Student: The target is small ribosomal subunit protein eS24 from Thermoproteaceae, and the binder is a 71-residue minibinder.

Target sequence: MSIPMPKLPEGIEAGKLVFKLLNIRENKVIGRKEVTAEAWHVGLPTPSRVQLREEIAKAMGVDVKQVYVVRVITEYGRHRSVIEAHVYDDPNVGERIEPLYIRLRNMPKEEAKKIREEMKKRKTEKKAAAKKQ

Starting binder: GKKEKIIKEYLEEMYESYEDYKENEKEYKKYFIENGYSKSALKEYKKYYKKEFFEYLKELYLEFLKKLKKL

In silico complex, binder last:
């Protein structure tokens, strides 16, 4: 005896990531768009921020360097995530304005970890040097 | 152990994120000055920036609790 499969929302099927923009809001003070999106990932692990960054860049028609995923909220038992992101008109502004803790989450985990380790070493060396003066 | 490692990593990330928050505050203030934005615009952005940091801290805490629950 097999248990009937629960009915999936239209256009959603297991094993396929479905991505959709929900809302775009412009922040003219900084020259960025504040984007809300959804991702359906039935039968898939929650997408990484790097993957979502690429999906938003594709959907917005912009360079991935312009995009920072700020928040990912996954709904219990629905395999759906709501994504909040910032899309900067000028990627140089994004590198200056977007906090480092967000920017590091928008790159591969190992790369971010190496950056943190290097920062920690430099801070320790600077602190030690200042103490000797 | 595994529990102590999870706690240590959470506390380290909180500290690092707060340091990032302070450093980035210096940077966006410079950006506002360089581009001639008003002091009221800077004040409004600072309020928003602080609010977003608190939302991030809540996110970190929930991630931390999830890791503890999996033990």
């Amino acid at each position: 005896m097999s248990i009937p499969m629960p009915k999936l929302p239209e256009g959603i099927e297991a094993g396929k990531l479905v991505f959709k923009l929900l809302n775009i809001r412009e922040n003219k003070v900084i020259g960025r768009k504040e984007v809300t999106a959804e991702a359906w990932h039935v039968g898939l692990p929650t997408p990484s921020r790097v993957q979502l960054r690429e999906e938003i860049a594709k959907a917005m028609g912009v360079d991935v360097k312009q995009v920072y995923v700020v928040r990912v909220i996954t709904e219990y038992g629905r395999h759906r995530s709501v994504i909040e992101a910032h899309v900067y008109d000028d990627p140089n502004v994004g590198e200056r304005i977007e906090p480092l803790y967000i920017r590091l989450r928008n790159m591969p985990k190992e790369e971010a970890k190496k950056i943190r380790e290097e920062m920690k070493k430099r801070k320790t060396e600077k602190k030690a040097a200042a103490k000797k003066q | 152990g595994k529990k102590e490692k999870i706690i240590k990593e959470y506390l380290e990330e909180m500290y690092e994120s707060y340091e990032d928050y302070k450093e980035n505050e210096k940077e966006y203030k410079k950006y506002f000055i360089e581009n001639g934005y008003s002091k009221s615009a800077l004040k409004e952005y600072k309020k928003y920036y602080k609010k977003e940091f608190f939302e991030y801290l809540k996110e970190l805490y929930l991630e931390f609790l999830k890791k503890l629950k999996k033990l």

What is the site like?

Tutor: Two binder helices lie across the target's helices, strands and loops. The target offers nonpolar surface at V29, I30, I97, P99 and Y101, amid positive residues such as R32, R71, R96, R105 and R116. Every structure and binding change here is a computational prediction, not an observation.

Student: We begin in the binder's first helix with N to Q at position 24. The asparagine rests against target P99.

Tutor: That is a large predicted loss. Glutamine hydrogen-bonds to target R103 and the R96 backbone, but the binder shifts, losing salt bridges to target K120 and R116. The extra length may disturb the fit.

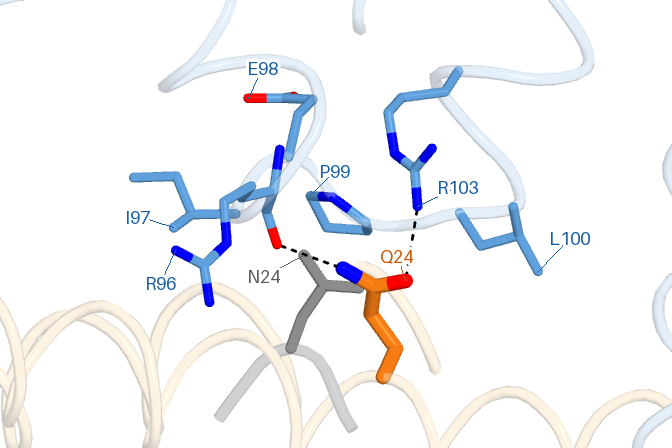
N to Q at position 24 near target R96, P99 and R103, with the old side chain gray, the new one orange and target residues blue. In every panel, a dashed line is a polar contact in that particular model; the text counts only contacts that most of the models share.

Student: What about N to K at position 24, at the same contact with target P99?

Tutor: It ranks far lower than the running best, still the starting design. No reliable pose emerges, so I can only suspect that a long, positive side chain suits this arginine-rich surface poorly.

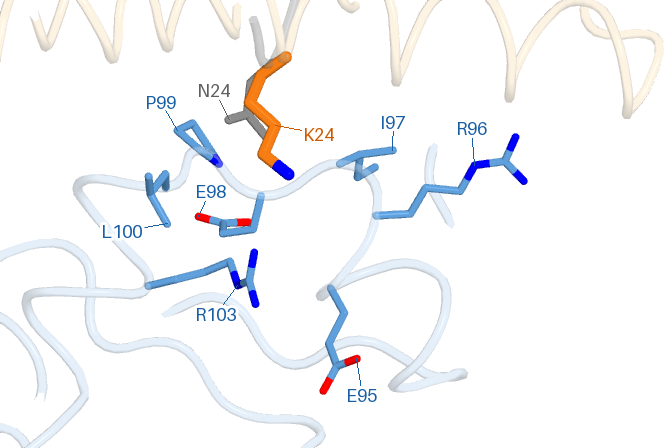
N to K at position 24, near target R96, P99 and R103.

Student: And E to F at position 34? This binder glutamate forms a salt bridge with target R96.

Tutor: The swap is predicted to be strongly deleterious. Again the binder's placement is uncertain, though giving up the charge pair is a plausible cause.

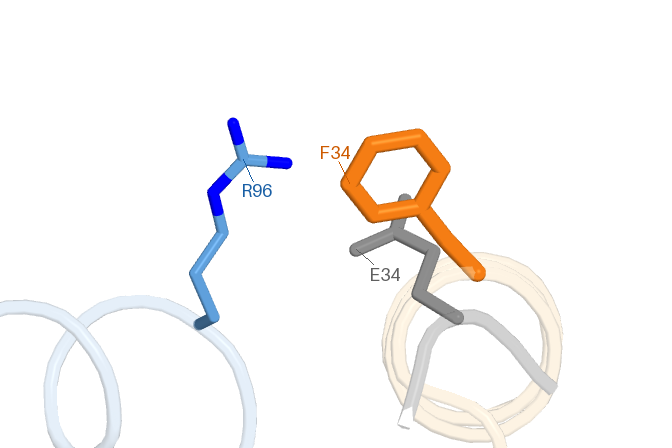
E to F at position 34, with target R96.

Student: How does N to M at position 24 fare, putting a nonpolar residue by target P99?

Tutor: It is a poorer predicted binder. Methionine packs against target I97 and P99, but binder S17 and D20 lose contacts with target Y101. Added packing apparently doesn't repay that disturbance.

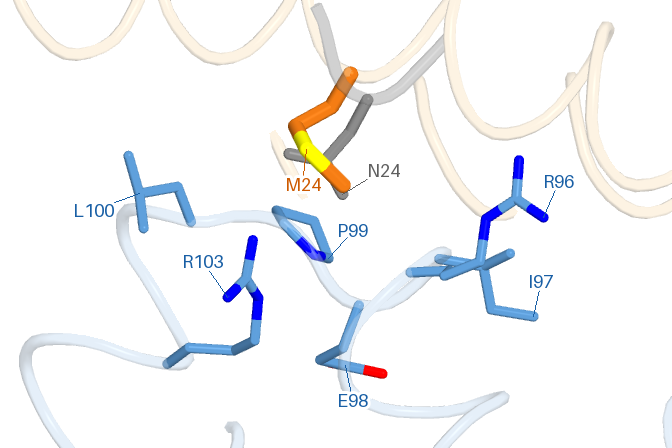
N to M at position 24, with target I97 and P99.

Student: In the second helix, binder Y56 lies against target Y101 and R105. What does Y to I at position 56 do?

Tutor: It scores far below the running best. Isoleucine touches target Y101 and I102 but not R105. An aromatic ring can lie along an arginine, and isoleucine probably lacks the reach and flat face.

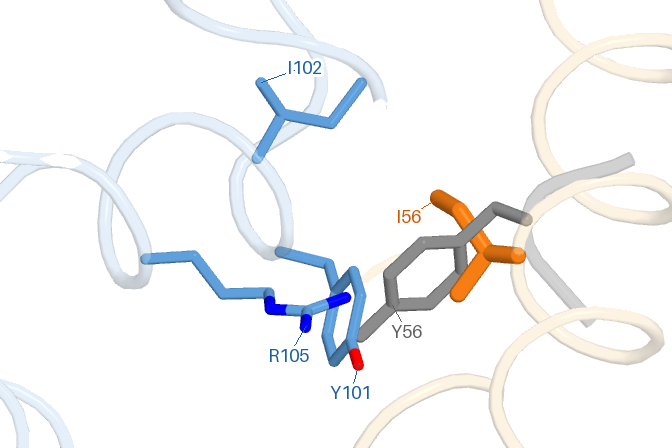
Y to I at position 56, with target Y101, I102 and R105.

Student: And Y to V at position 56, replacing that same ring on target Y101 and R105?

Tutor: Another large predicted loss. Valine keeps only target Y101, and, as with isoleucine, binder S17 and D20 lose contacts with that residue. The tyrosine may help seat both helices.

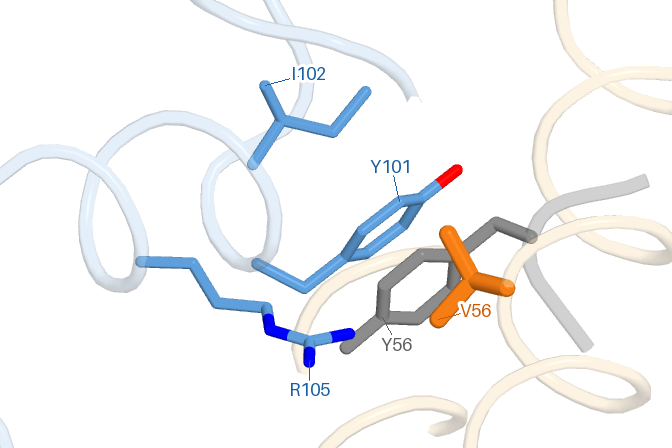
Y to V at position 56, with target Y101, I102 and R105.

Student: Binder E27 also pairs with target R96. What happens with E to A at position 27?

Tutor: The design ranks far lower. Alanine hardly reaches the arginine, and binder F32 comes away from target V29. This suggests R96 favors having both binder glutamates nearby.

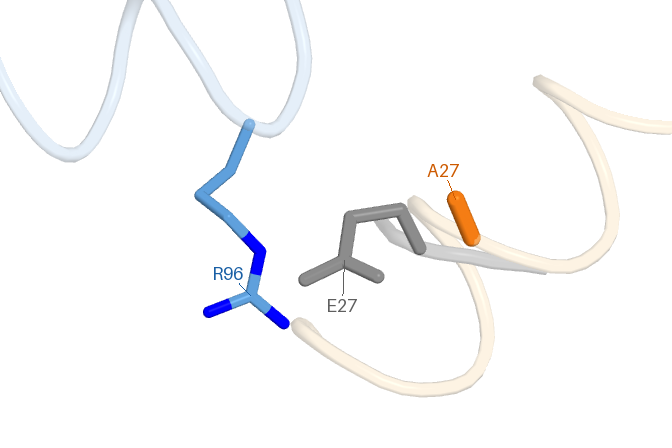
E to A at position 27, with target R96.

Student: Binder Y28 only grazes target I97. How about Y to T at position 28?

Tutor: It is a much poorer predicted binder. Threonine hydrogen-bonds to the target's R96 backbone, but the pose moves and binder E12 and E16 lose their salt bridges. The ring's bulk may help position the binder despite its light contact.

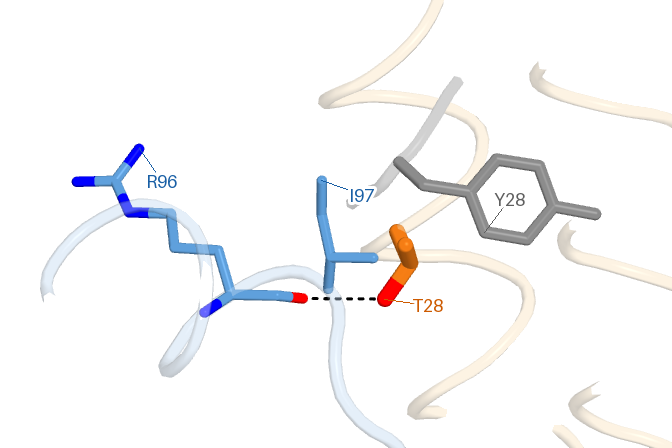
Y to T at position 28, with target R96 and I97.

Student: What of E to M at position 13, where the glutamate pairs with target R105?

Tutor: That scores far below the running best. Methionine finds no lasting partner, and the binder's salt bridges to target K120 and R116 also go. Negative charge may help hold this part of the helix in place.

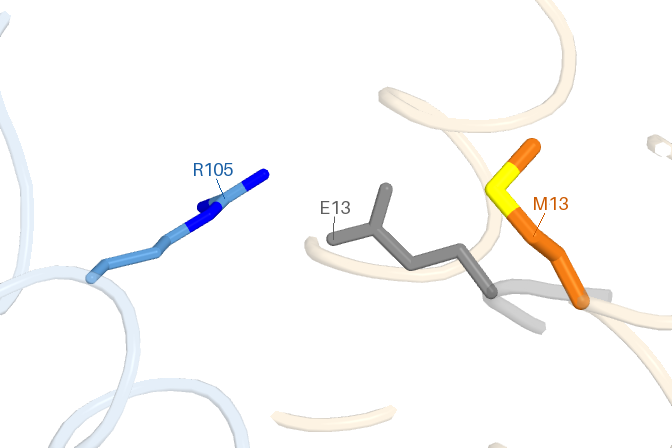
E to M at position 13, with target R105.

Student: Binder Y45, in the second helix, leans on target I30. What comes of Y to E at position 45?

Tutor: It is predicted to be beneficial and becomes the running best. Glutamate keeps the I30 contact while adding a salt bridge to target R32 and a hydrogen bond to target N27. Binder Y49 also gains a hydrogen bond to R32. Satisfying that arginine likely outweighs sitting near the target's negative E34.

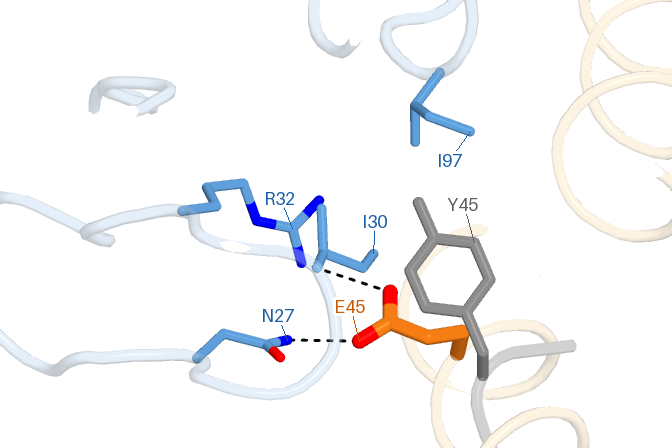
Y to E at position 45, with target N27, I30 and R32.

Student: With binder E45 in place, consider E to D at position 52. The glutamate pairs with target R71 and sits near target E84.

Tutor: The predicted loss is large. Aspartate keeps the salt bridge, though binder E55 loses its packing on target R71 and binder Y49 its bond to target R32. Perhaps the shorter reach strains the arrangement, but the contacts don't fully explain the drop.

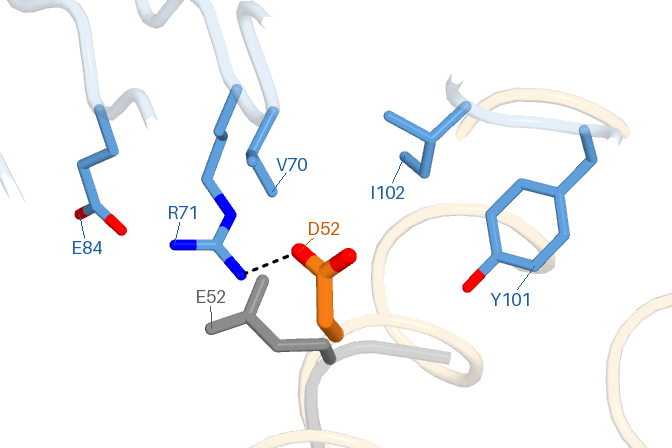
E to D at position 52, with target R71 and E84.

Student: Does N to Q at position 24 behave differently in this background? The asparagine still touches target P99.

Tutor: It again ranks far lower. Glutamine packs on target I97 and P99 and hydrogen-bonds to the I97 backbone. Little is visibly lost, so the contacts leave this result unexplained.

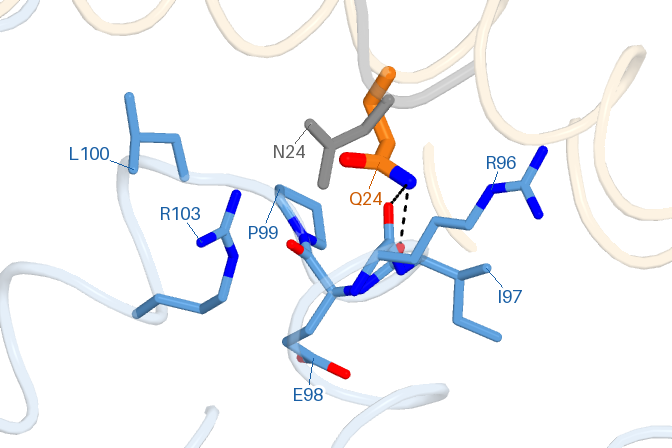
N to Q at position 24, with target I97 and P99.

Student: Binder Y49 packs on target P99 and hydrogen-bonds to target R32 and the I97 backbone. What about Y to R at position 49?

Tutor: The prediction is strongly deleterious. Arginine keeps the I97 and P99 contacts but not the bond to R32, and binder S17 and D20 leave target Y101. A bulky positive residue near target R32 is probably unwelcome.

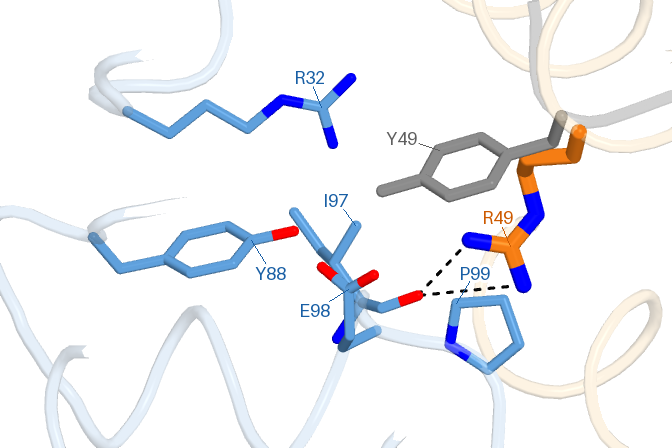
Y to R at position 49, with target R32, I97 and P99.

Student: And Y to L at position 56, where the ring still spans target Y101 and R105?

Tutor: Leucine scores below the running best. It touches only target Y101, while binder S17 and D20 lose their hold there. Nonpolar bulk alone seems not to replace the ring.

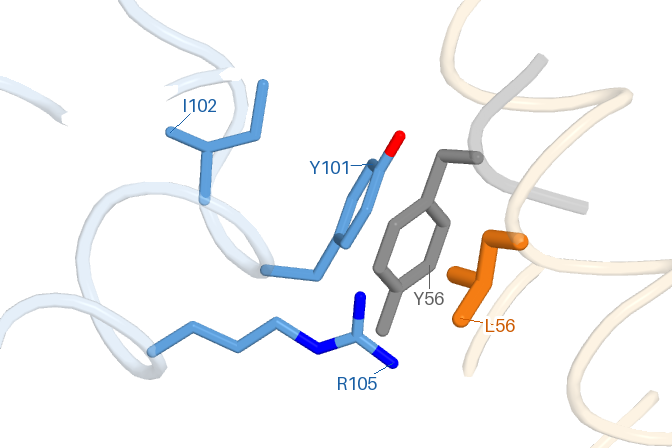
Y to L at position 56, with target Y101 and R105.

Student: What does Y to A at position 49 do, given the tyrosine's contacts with target R32, I97 and P99?

Tutor: It is a better predicted binder, and is carried forward with E45 as the running best. Alanine makes no persistent target contact, and binder E45 loses its bond to target N27. However, binder Y48 now packs on target R32, and binder Y56 hydrogen-bonds to target R105. Removing bulk may let these residues settle, which arginine would not allow.

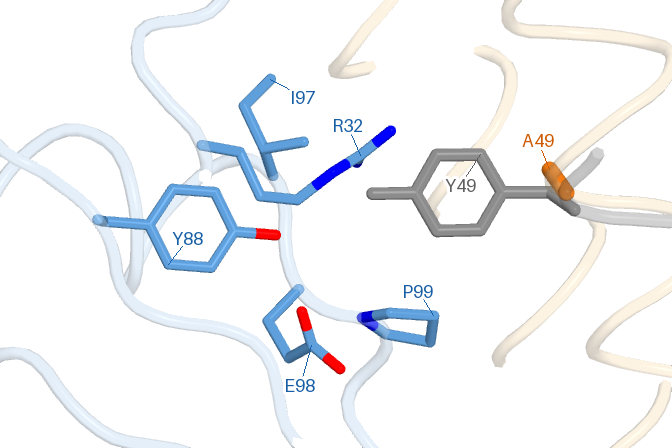
Y to A at position 49, with target R32, I97 and P99.

Student: Binder E12 forms a salt bridge with target K120. How does E to D at position 12 compare?

Tutor: It is predicted to be neutral, so the running best keeps E12. Aspartate has no steady partner, while binder E13 gains a salt bridge to target R116. Either that compensates or the K120 pair matters little.

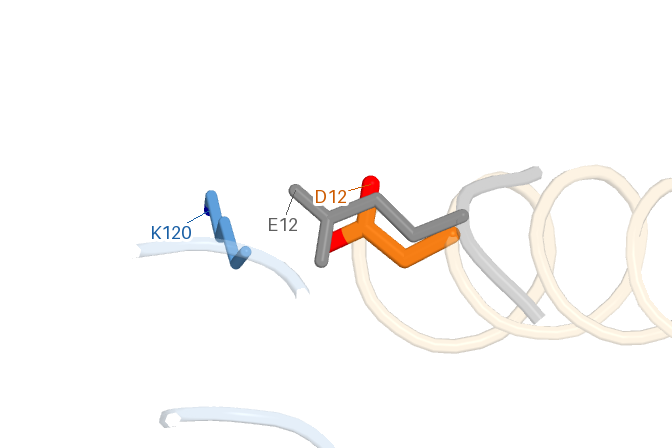
E to D at position 12, with target K120.

Student: Binder N24 now hydrogen-bonds to the target's I97 backbone as well as touching P99. What does N to Q at position 24 do here?

Tutor: It ranks lower. Glutamine keeps P99 but loses the hydrogen bond, and binder Y48 comes off target R32 and E34. Every replacement tried here is longer than asparagine, which suggests a tight space.

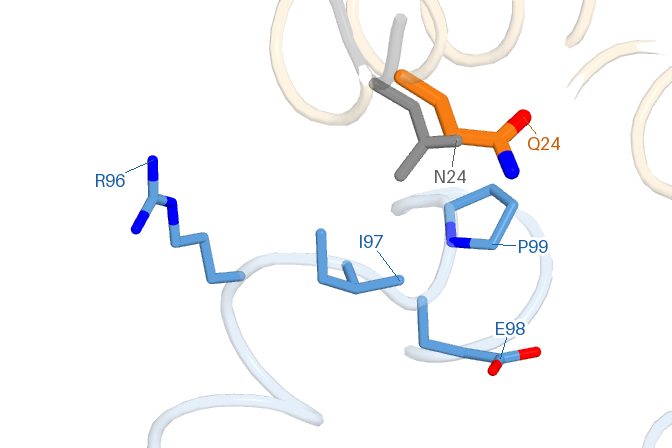
N to Q at position 24, with target I97 and P99.

Student: And Y to T at position 56? The tyrosine packs on target Y101 and R105, and hydrogen-bonds to the latter.

Tutor: That brings a large predicted loss. Threonine touches only target Y101, and binder Y15, E16 and S17 all lose contacts. Its hydroxyl presumably sits too close to the backbone to reach target R105.

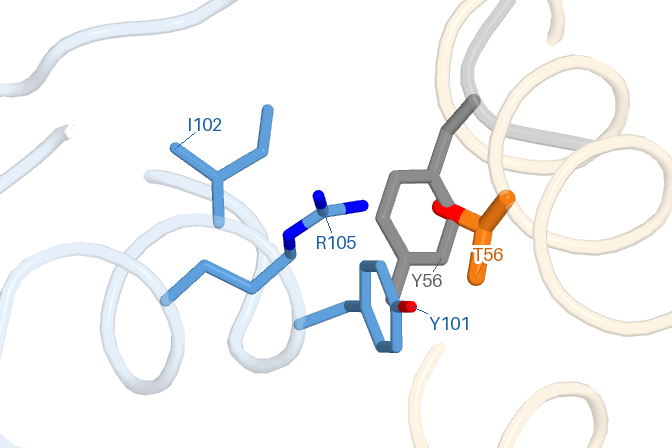
Y to T at position 56, with target Y101 and R105.

Student: Which design comes out best overall?

Tutor: The one from steps 10 and 15, with Y to E at position 45 and Y to A at position 49. It is a far better predicted binder than the start, with a confidently modelled interface.

Final binder: GKKEKIIKEYLEEMYESYEDYKENEKEYKKYFIENGYSKSALKEEKKYAKKEFFEYLKELYLEFLKKLKKL

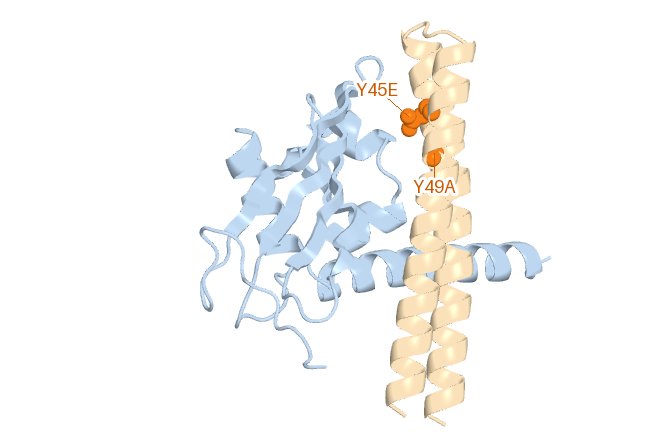
The final complex, with the target pale blue, the binder pale orange and the changed side chains as orange spheres.

Student: So what does this target want from a binder?

Tutor: The predictions favor acidic side chains facing its arginines: binder E27 and E34 at target R96, E45 at target R32, and a full-length E52 at target R71. Binder E13 also seems worth keeping, though its R105 pairing is absent from the final model. Position 12 tolerates either acid.

They favor tyrosine at binder position 56, spanning target Y101 and R105, and at 28, along with compact asparagine at 24 and small alanine at 49. Binder D20 and F53 on target Y101, Y31 on target I97, F32 and Y37 on target V29, and Y48 on target H86 also carry the modelled interface, though no swap tests them.

They argue against longer residues at binder position 24, smaller nonaromatic ones at 56, arginine at 49, and removing the acids beside target R96. A new local contact is also a poor guide alone, since several predicted losses add one while loosening the first helix's hold on target Y101 or R116.